Substitutions in a nanobody directed at an N-terminal phage integrase SAM-like domain-containing protein from Bacillota

The nanobody covered a compact patch of the target made of a helical stretch (N31, Y32, P35, I36), the loop residue D39, the nearby V60 and V63, and R2 close to the N-terminus. The patch is mostly greasy, with one acidic residue at its edge. In the starting design, K53, I54 and L56 of the binder's CDR2 lay over the hydrophobic part, while Y100, S101, L102, N104 and N107 of CDR3 reached R2, P35 and D39. The structures and the outcomes reported here are all computed, not measured: every effect on binding is a prediction from modelled structures and has not been tested by experiment. Residues are numbered sequentially along each chain.

Target sequence: MRDFLKIFVNLYGTSKWSPSTFSSKVSSIENYINPIIGDWKLNEITTKGLSKYYNDLLSVPEVPRSNRKATGRCVQPANIKKIHDIIRCALNQAIRWE

Starting nanobody, the first reference: EVQLVESGGGLVQAGGFLRLSCELRGSAVSKYSMAWFRQAPGKEREFVAGMRKIALYDEFVKGRFTISRDNAKSTVYLQMSSLKPEDTAIYFCARAEPGYSLRNEGNYDYWGRGTQVTVSS

Structure prediction before any mutation:
């Protein structure tokens, strides 16, 4: 997962995303995806595994924005949807590039 | 030269608390993933808590232990409360490059010598 996301960001993200979108998605990968599922092998990723990962995120305290203090509030469903969209886009692109 | 120096272990009564410290010498803690692992006698070493930007905890310590860091002191802490005899172990501090899973001990390239925590009933 981690190594593929690096390729995905560098090739797809640089051509597709605005600078602000690029920064936001890279932050989500570094903060929430790689620390938890970064070691997953792409061919072993399942819908059930991802559903468990998204559910586990609801118990993870969110990373505060750069100009704000930590609130202790957990990752919200809207942030989980953004994370899901990144993973879905990356896996679809992995199929096209293989 | 990278070194991890743990301190703060000791003997404590059940229900008590301790704070473990781990100083990272030779680099800044803010650049790395940092974790605490523990090993009880006769058991495999197990993940306790880890952080880069988010903090993750083993299920059996969630709500009782808190990992934190002080970037100015290049130090990671494990605040332990409501200690139980089952928490008796050698506690190790470890460092990994960012971008790897926090729970996987194989991702950690530098380890401290460990500090003993003993919880008496």
């Amino acid at each position: 997962m981690r190594d593929f996301l690096k390729i995905f960001v560098n090739l797809y993200g640089t051509s597709k995303w605005s600078p602000s979108t690029f920064s936001s998605k890279v932050s989500s990968i570094e903060n929430y995806i790689n620390p938890i599922i970064g070691d997953w092998k792409l061919n072993e990723i399942t819908t059930k595994g991802l559903s468990k990962y998204y559910n586990d995120l609801l118990s993870v305290p969110e990373v505060p924005r750069s100009n704000r203090k930590a609130t202790g509030r957990c990752v919200q469903p809207a942030n989980i949807k953004k994370i899901h969209d990144i993973i879905r886009c990356a896996l679809n692109q992995a199929i096209r590039w293989e | 030269e990278v070194q991890l120096v743990e301190s703060g272990g000791g003997l404590v009564q059940a229900g008590g608390f301790l704070r473990l410290s781990c100083e990272l010498r030779g680099s800044a803690v803010s650049k790395y993933s940092m974790a605490w692992f523990r090993q009880a006698p006769g058991k495999e070493r197990e993940f306790v808590a880890g952080m880069r930007k988010i903090a993750l905890y083993d299920e059996f310590v969630k709500g009782r232990f808190t990992i934190s860091r002080d970037n100015a002191k290049s130090t990671v802490y494990l605040q332990m409360s409501s200690l139980k005899p089952e928490d008796t172990a050698i506690y190790f501090c470890a460092r990994a490059e960012p971008g790897y899973s926090l729970r996987n001990e194989g991702n950690y390239d530098y380890w401290g010598r460990g500090t003993q925590v003993t919880v008496s009933s």

The first mutant carried N to T at position 107, in CDR3. In the reference, N107 hydrogen-bonded to the target's D39. The modelled interaction got weaker, and the reference was kept. The binder was no longer placed with confidence, so no new contact can be described. Threonine is also polar, but shorter than asparagine, and may not have served D39 as well.

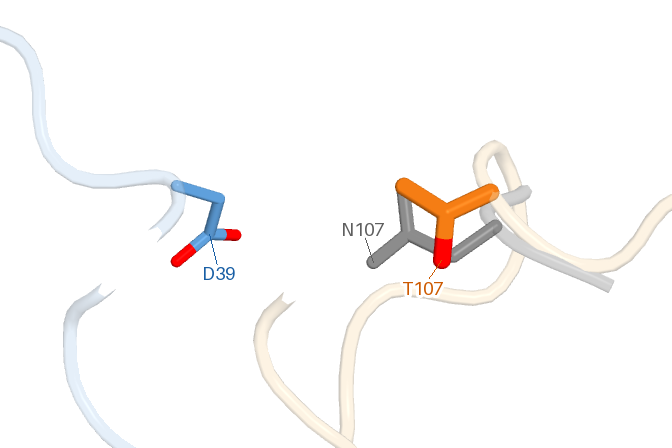
Close-up of N to T at position 107 with the target's D39, showing the old side chain in gray, the new one in orange and the target residue in blue. Only one of the repeated predictions is pictured each time, with dashes for its possible hydrogen bonds; a bond that most other predictions lack is treated as absent in the text.

The second mutant changed the same residue, N to R at position 107, again replacing the side chain that hydrogen-bonded to D39. The modelled interaction got stronger, and this mutant became the reference. R107 formed a salt bridge with D39. Elsewhere, the backbone of G99 gained a hydrogen bond to R2, Y100 now touched D39, and the S101 side chain hydrogen-bonded to the backbone of I36. The likely reason is charge: a positive side chain suits an acidic partner.

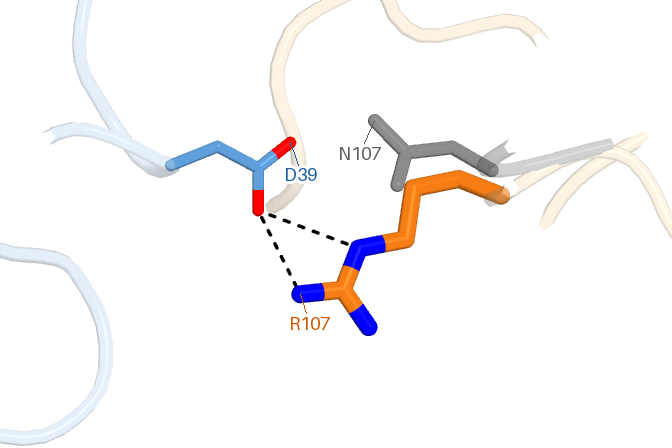
Close-up of N to R at position 107, with the target's D39.

Two substitutions were combined next: K to S at position 53 and R to V at position 107. K53, in CDR2, had rested against N31 and V63, and R107 held the salt bridge with D39. The modelled interaction got much weaker, and the reference stayed. Neither new residue had a reliable position. Valine cannot pair with an acid, which probably contributed, but the pair does not show how much either change cost.

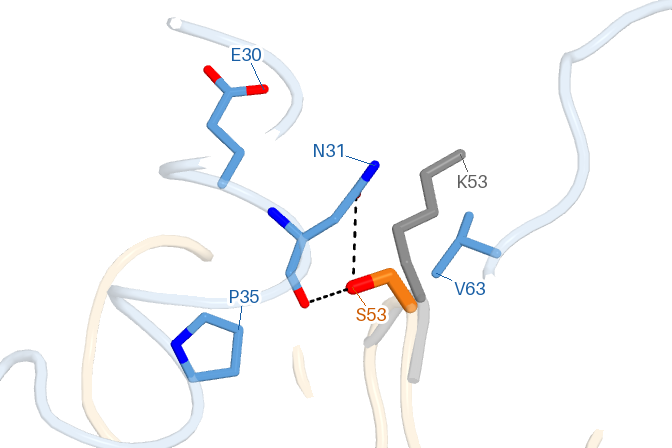
Close-up of K to S at position 53, with the target's E30, N31, P35 and V63.

In the fourth mutant, K became R at position 53, where the lysine lay against N31 and V63. The modelled interaction was essentially unchanged, so the reference was retained. R53 touched the same two residues, and the positive charge was preserved, which plausibly explains the even result.

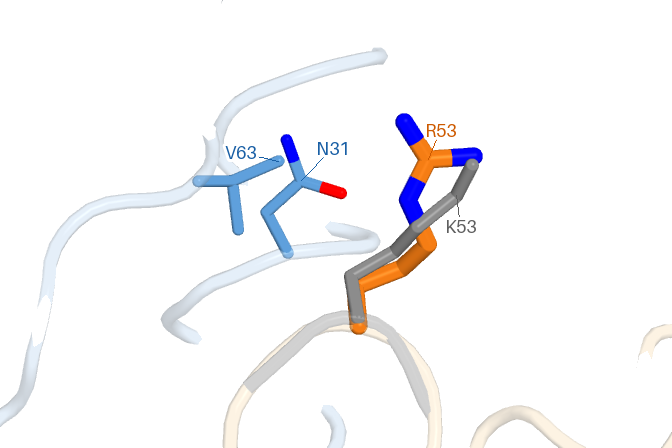
Close-up of K to R at position 53, with the target's N31 and V63.

The fifth mutant carried S to I at position 101, in CDR3. The S101 side chain hydrogen-bonded to the backbone of I36 and to D39, its own backbone hydrogen-bonded to D39, and the residue also lay against D39. The modelled interaction got much weaker, and the reference was kept. No dependable pose remained. Isoleucine is bulkier and its side chain cannot hydrogen-bond, a probable reason for the loss.

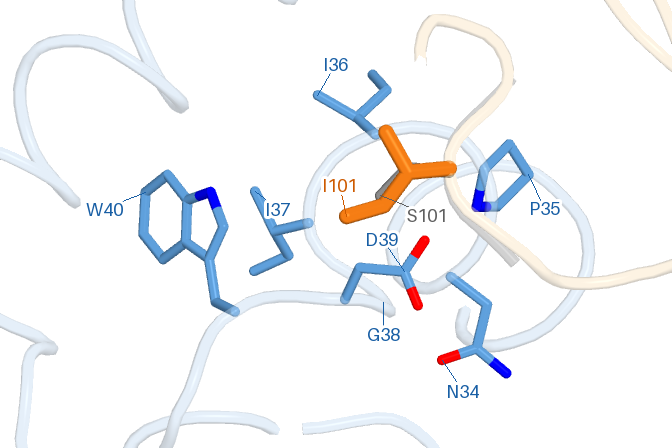
S to I at position 101 laid onto the earlier design's pose, with the target's N34, P35, I36, I37, G38, D39 and W40.

Next came I to L at position 54, in CDR2. I54 sat among Y32, P35, I36 and V60, in the greasy heart of the patch. The modelled interaction got stronger, and this mutant became the reference, carrying L54 alongside R107. L54 touched Y32, I36, V60 and V63, while framework residue K62 gained a hydrogen bond to S59 and K53 lost its contact with N31. Leucine is as large and as hydrophobic as isoleucine but differently branched, so a better fit of shape is the likely explanation.

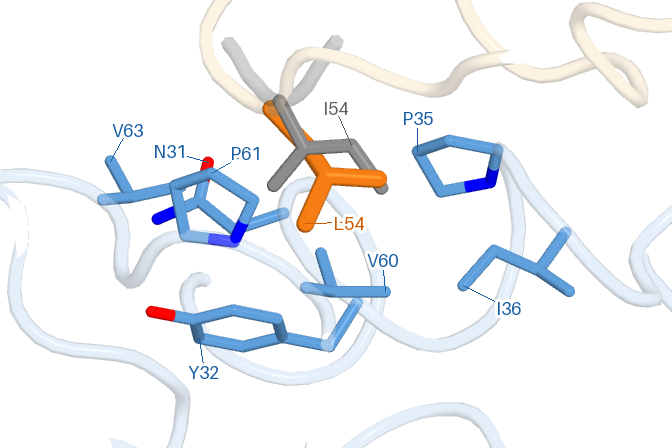
Close-up of I to L at position 54, with the target's N31, Y32, P35, I36, V60, P61 and V63.

The seventh mutant changed L to Y at position 102, in CDR3. L102 lay against P35 and shared a backbone-to-backbone hydrogen bond with it. The modelled interaction got much weaker, and the reference was unchanged. The pose became unreliable. Tyrosine is larger than leucine and may have been hard to accommodate in this background.

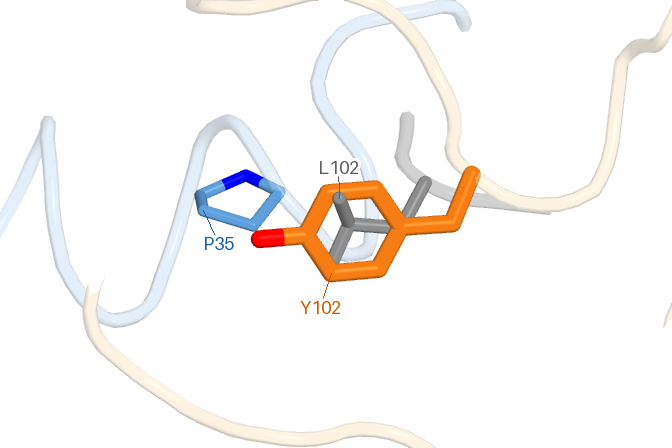
L to Y at position 102 laid onto the earlier design's pose, with the target's P35.

The eighth mutant paired A to V at position 55 with S to E at position 101. A55, in CDR2, had only slight contact with V60 and P61. S101 was far more engaged: its side chain hydrogen-bonded to the backbone of I36, G38 and D39, and its backbone bonded to N34 and D39. The modelled interaction got much weaker, and the reference was kept. Neither new residue was confidently placed. A negative glutamate beside the acidic D39 is a plausible cause, though the share of A55V is unknown.

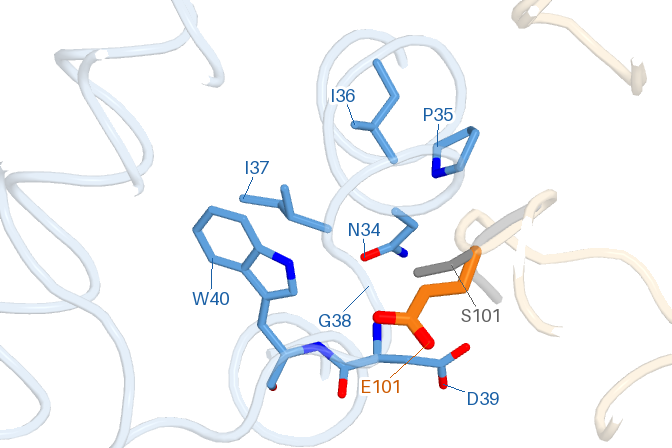
S to E at position 101 laid onto the earlier design's pose, with the target's N34, P35, I36, I37, G38, D39 and W40.

The ninth mutant combined K to L at position 53 with Y to Q at position 100. K53 lay against V63, and Y100, in CDR3, rested on R2 and D39. The modelled interaction got much weaker, leaving the reference in place. With no trustworthy pose, the two effects could not be separated. Loss of the aromatic ring at 100 may have mattered, as may loss of the charge at 53.

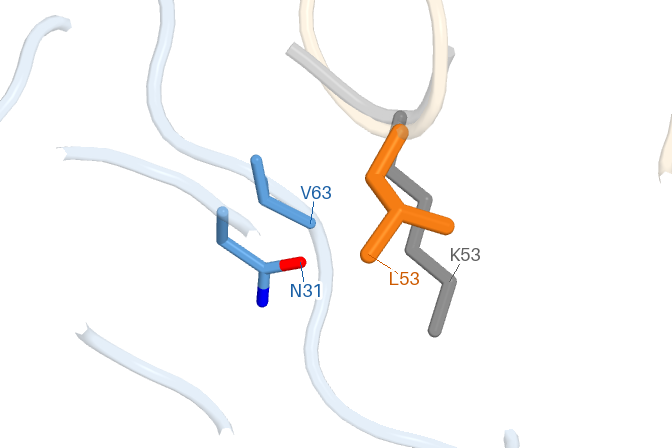
K to L at position 53 laid onto the earlier design's pose, with the target's N31 and V63.

In the tenth mutant, L became Q at position 56, in CDR2, where the leucine lay against I36. The modelled interaction got much weaker, and the reference was retained. The binder could not be placed reliably. Glutamine is polar, and probably a poor neighbour for a hydrophobic isoleucine.

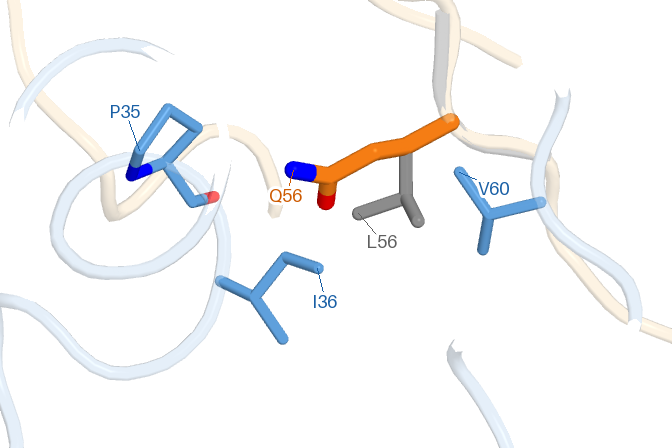
L to Q at position 56 laid onto the earlier design's pose, with the target's P35, I36 and V60.

The eleventh mutant joined P to V at position 98 with R to L at position 107. P98, in CDR3, came only marginally near R2, whereas R107 held the salt bridge with D39. The modelled interaction got much weaker, and the reference stayed. No new contact was dependable. Leucine, being uncharged, cannot replace the salt bridge, which likely hurt, but a contribution from P98V cannot be excluded.

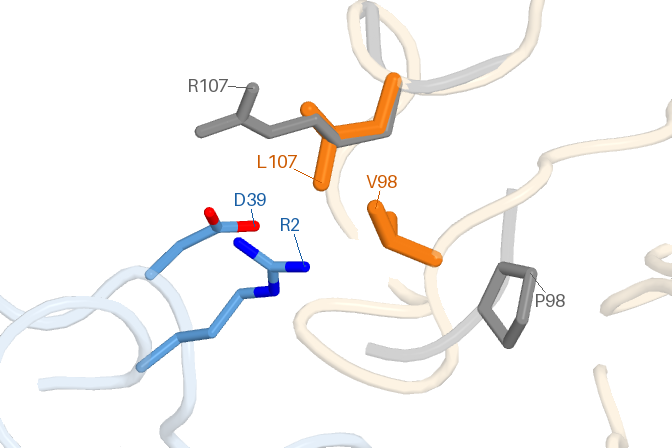
R to L at position 107 and P to V at position 98 laid onto the earlier design's pose, with the target's R2 and D39.

The twelfth mutant returned to K to R at position 53, now with L54 in the background. K53 touched only V63. The modelled interaction was about the same, and the reference was kept. R53 still lay against V63 and added a side-chain hydrogen bond to the backbone of P64, with no visible benefit overall. Retained charge again fits the neutral result.

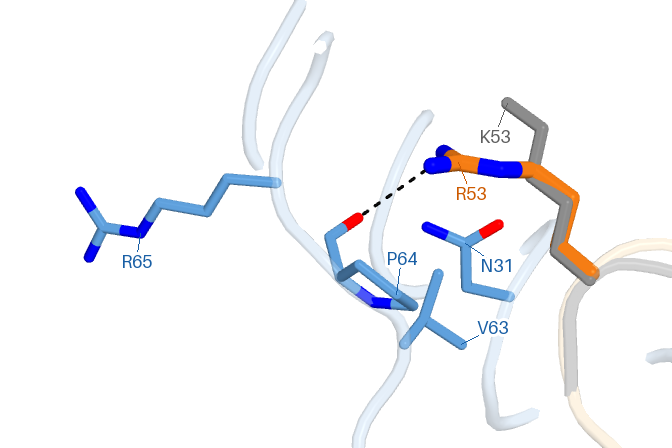
Close-up of K to R at position 53, with the target's N31, V63, P64 and R65.

The thirteenth mutant joined A to I at position 55 with L to Y at position 102. A55 grazed V60 and P61, and L102 held P35 through packing and a backbone-to-backbone hydrogen bond. The modelled interaction got stronger, and this mutant became the reference. Both new residues kept the contacts of the old ones, and L54 additionally touched P35. L102Y alone had been much weaker in the same background, and A55I had not been tried alone. The contacts do not explain why the pair behaved differently.

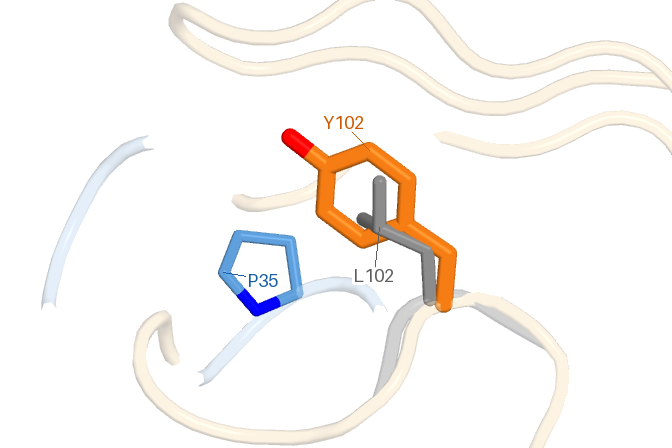
Close-up of L to Y at position 102, with the target's P35.

The fourteenth mutant carried L to F at position 54, where the leucine touched Y32, P35, I36, V60 and V63. The modelled interaction got much weaker, and the reference was unchanged. The pose lost its reliability. Phenylalanine is hydrophobic too, so its larger, rigid ring is the more likely difficulty.

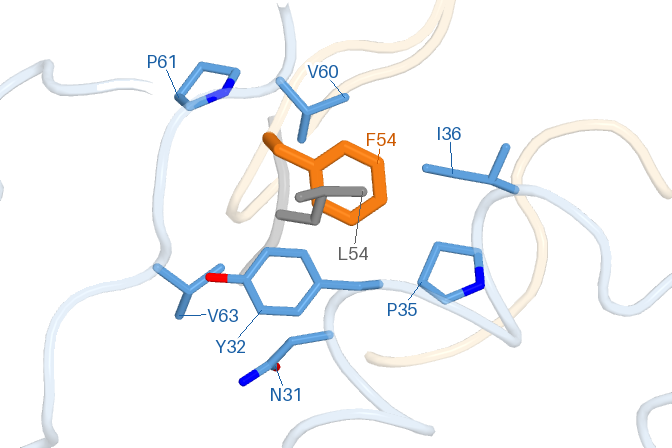
Close-up of L to F at position 54, with the target's N31, Y32, P35, I36, V60, P61 and V63.

The fifteenth mutant changed A to T at position 28, in CDR1, a residue without steady contact with the target. The modelled interaction stayed about the same, and the reference was kept. T28 made no steady contact either, consistent with a position outside the interface.

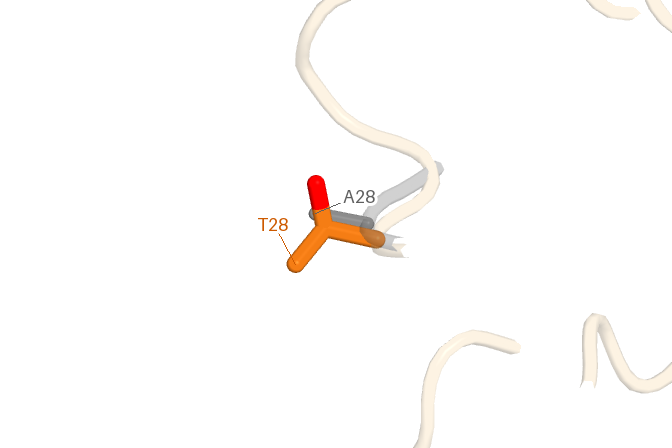
Close-up of A to T at position 28, with no target residue close enough to be drawn.

The sixteenth mutant again carried K to R at position 53, now with I55 and Y102 present. K53 lay against V63. The modelled interaction was essentially unchanged, and the reference was not replaced. R53 kept V63 and hydrogen-bonded to N31 and to the backbone of P64, yet these extra bonds brought no predicted gain.

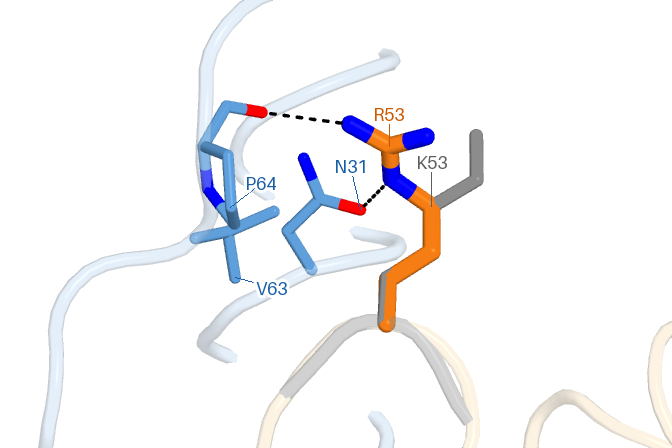
Close-up of K to R at position 53, with the target's N31, V63 and P64.

The best design overall was therefore the thirteenth mutant, which differs from the start by I54L, A55I, L102Y and N107R. Its modelled interaction was much stronger than that of the starting nanobody, although confidence in the predicted interface was only moderate.

Final nanobody: EVQLVESGGGLVQAGGFLRLSCELRGSAVSKYSMAWFRQAPGKEREFVAGMRKLILYDEFVKGRFTISRDNAKSTVYLQMSSLKPEDTAIYFCARAEPGYSYRNEGRYDYWGRGTQVTVSS

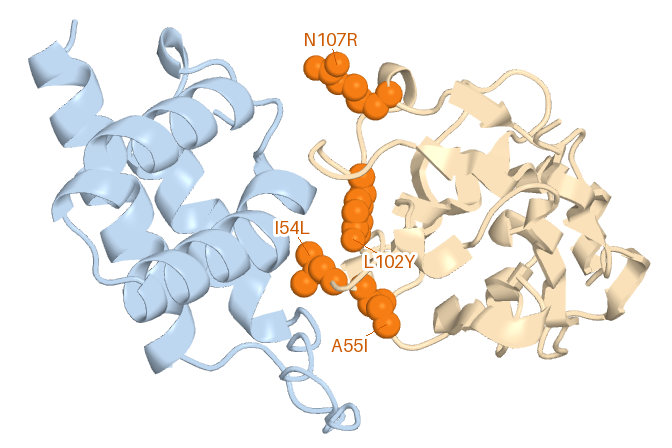
The whole final complex, with the target in pale blue, the binder in pale orange and the side chains that differ from the start as orange spheres.

Taken together, the predictions favor a binder that pairs a hydrophobic CDR2 with a polar CDR3 carrying a positive charge opposite D39. Position 54 faces Y32, P35, I36, V60 and V63 and favored leucine over isoleucine, with phenylalanine strongly disfavored. Position 56, against I36, should stay hydrophobic. Position 107 favored arginine opposite D39; threonine was weaker than asparagine there, and valine and leucine appeared only in much weaker double mutants. Position 101 favored a small, hydrogen-bonding serine: isoleucine was much weaker, and glutamate, tested only beside A55V, is best avoided near D39. Position 53 tolerated lysine or arginine equally, while serine and leucine there remain doubtful because each came with a second change. Keeping the aromatic Y100 near R2 and D39 is prudent, though its replacement was likewise never isolated. Tyrosine at 102 was favored only together with isoleucine at 55, so the two are best carried as a pair.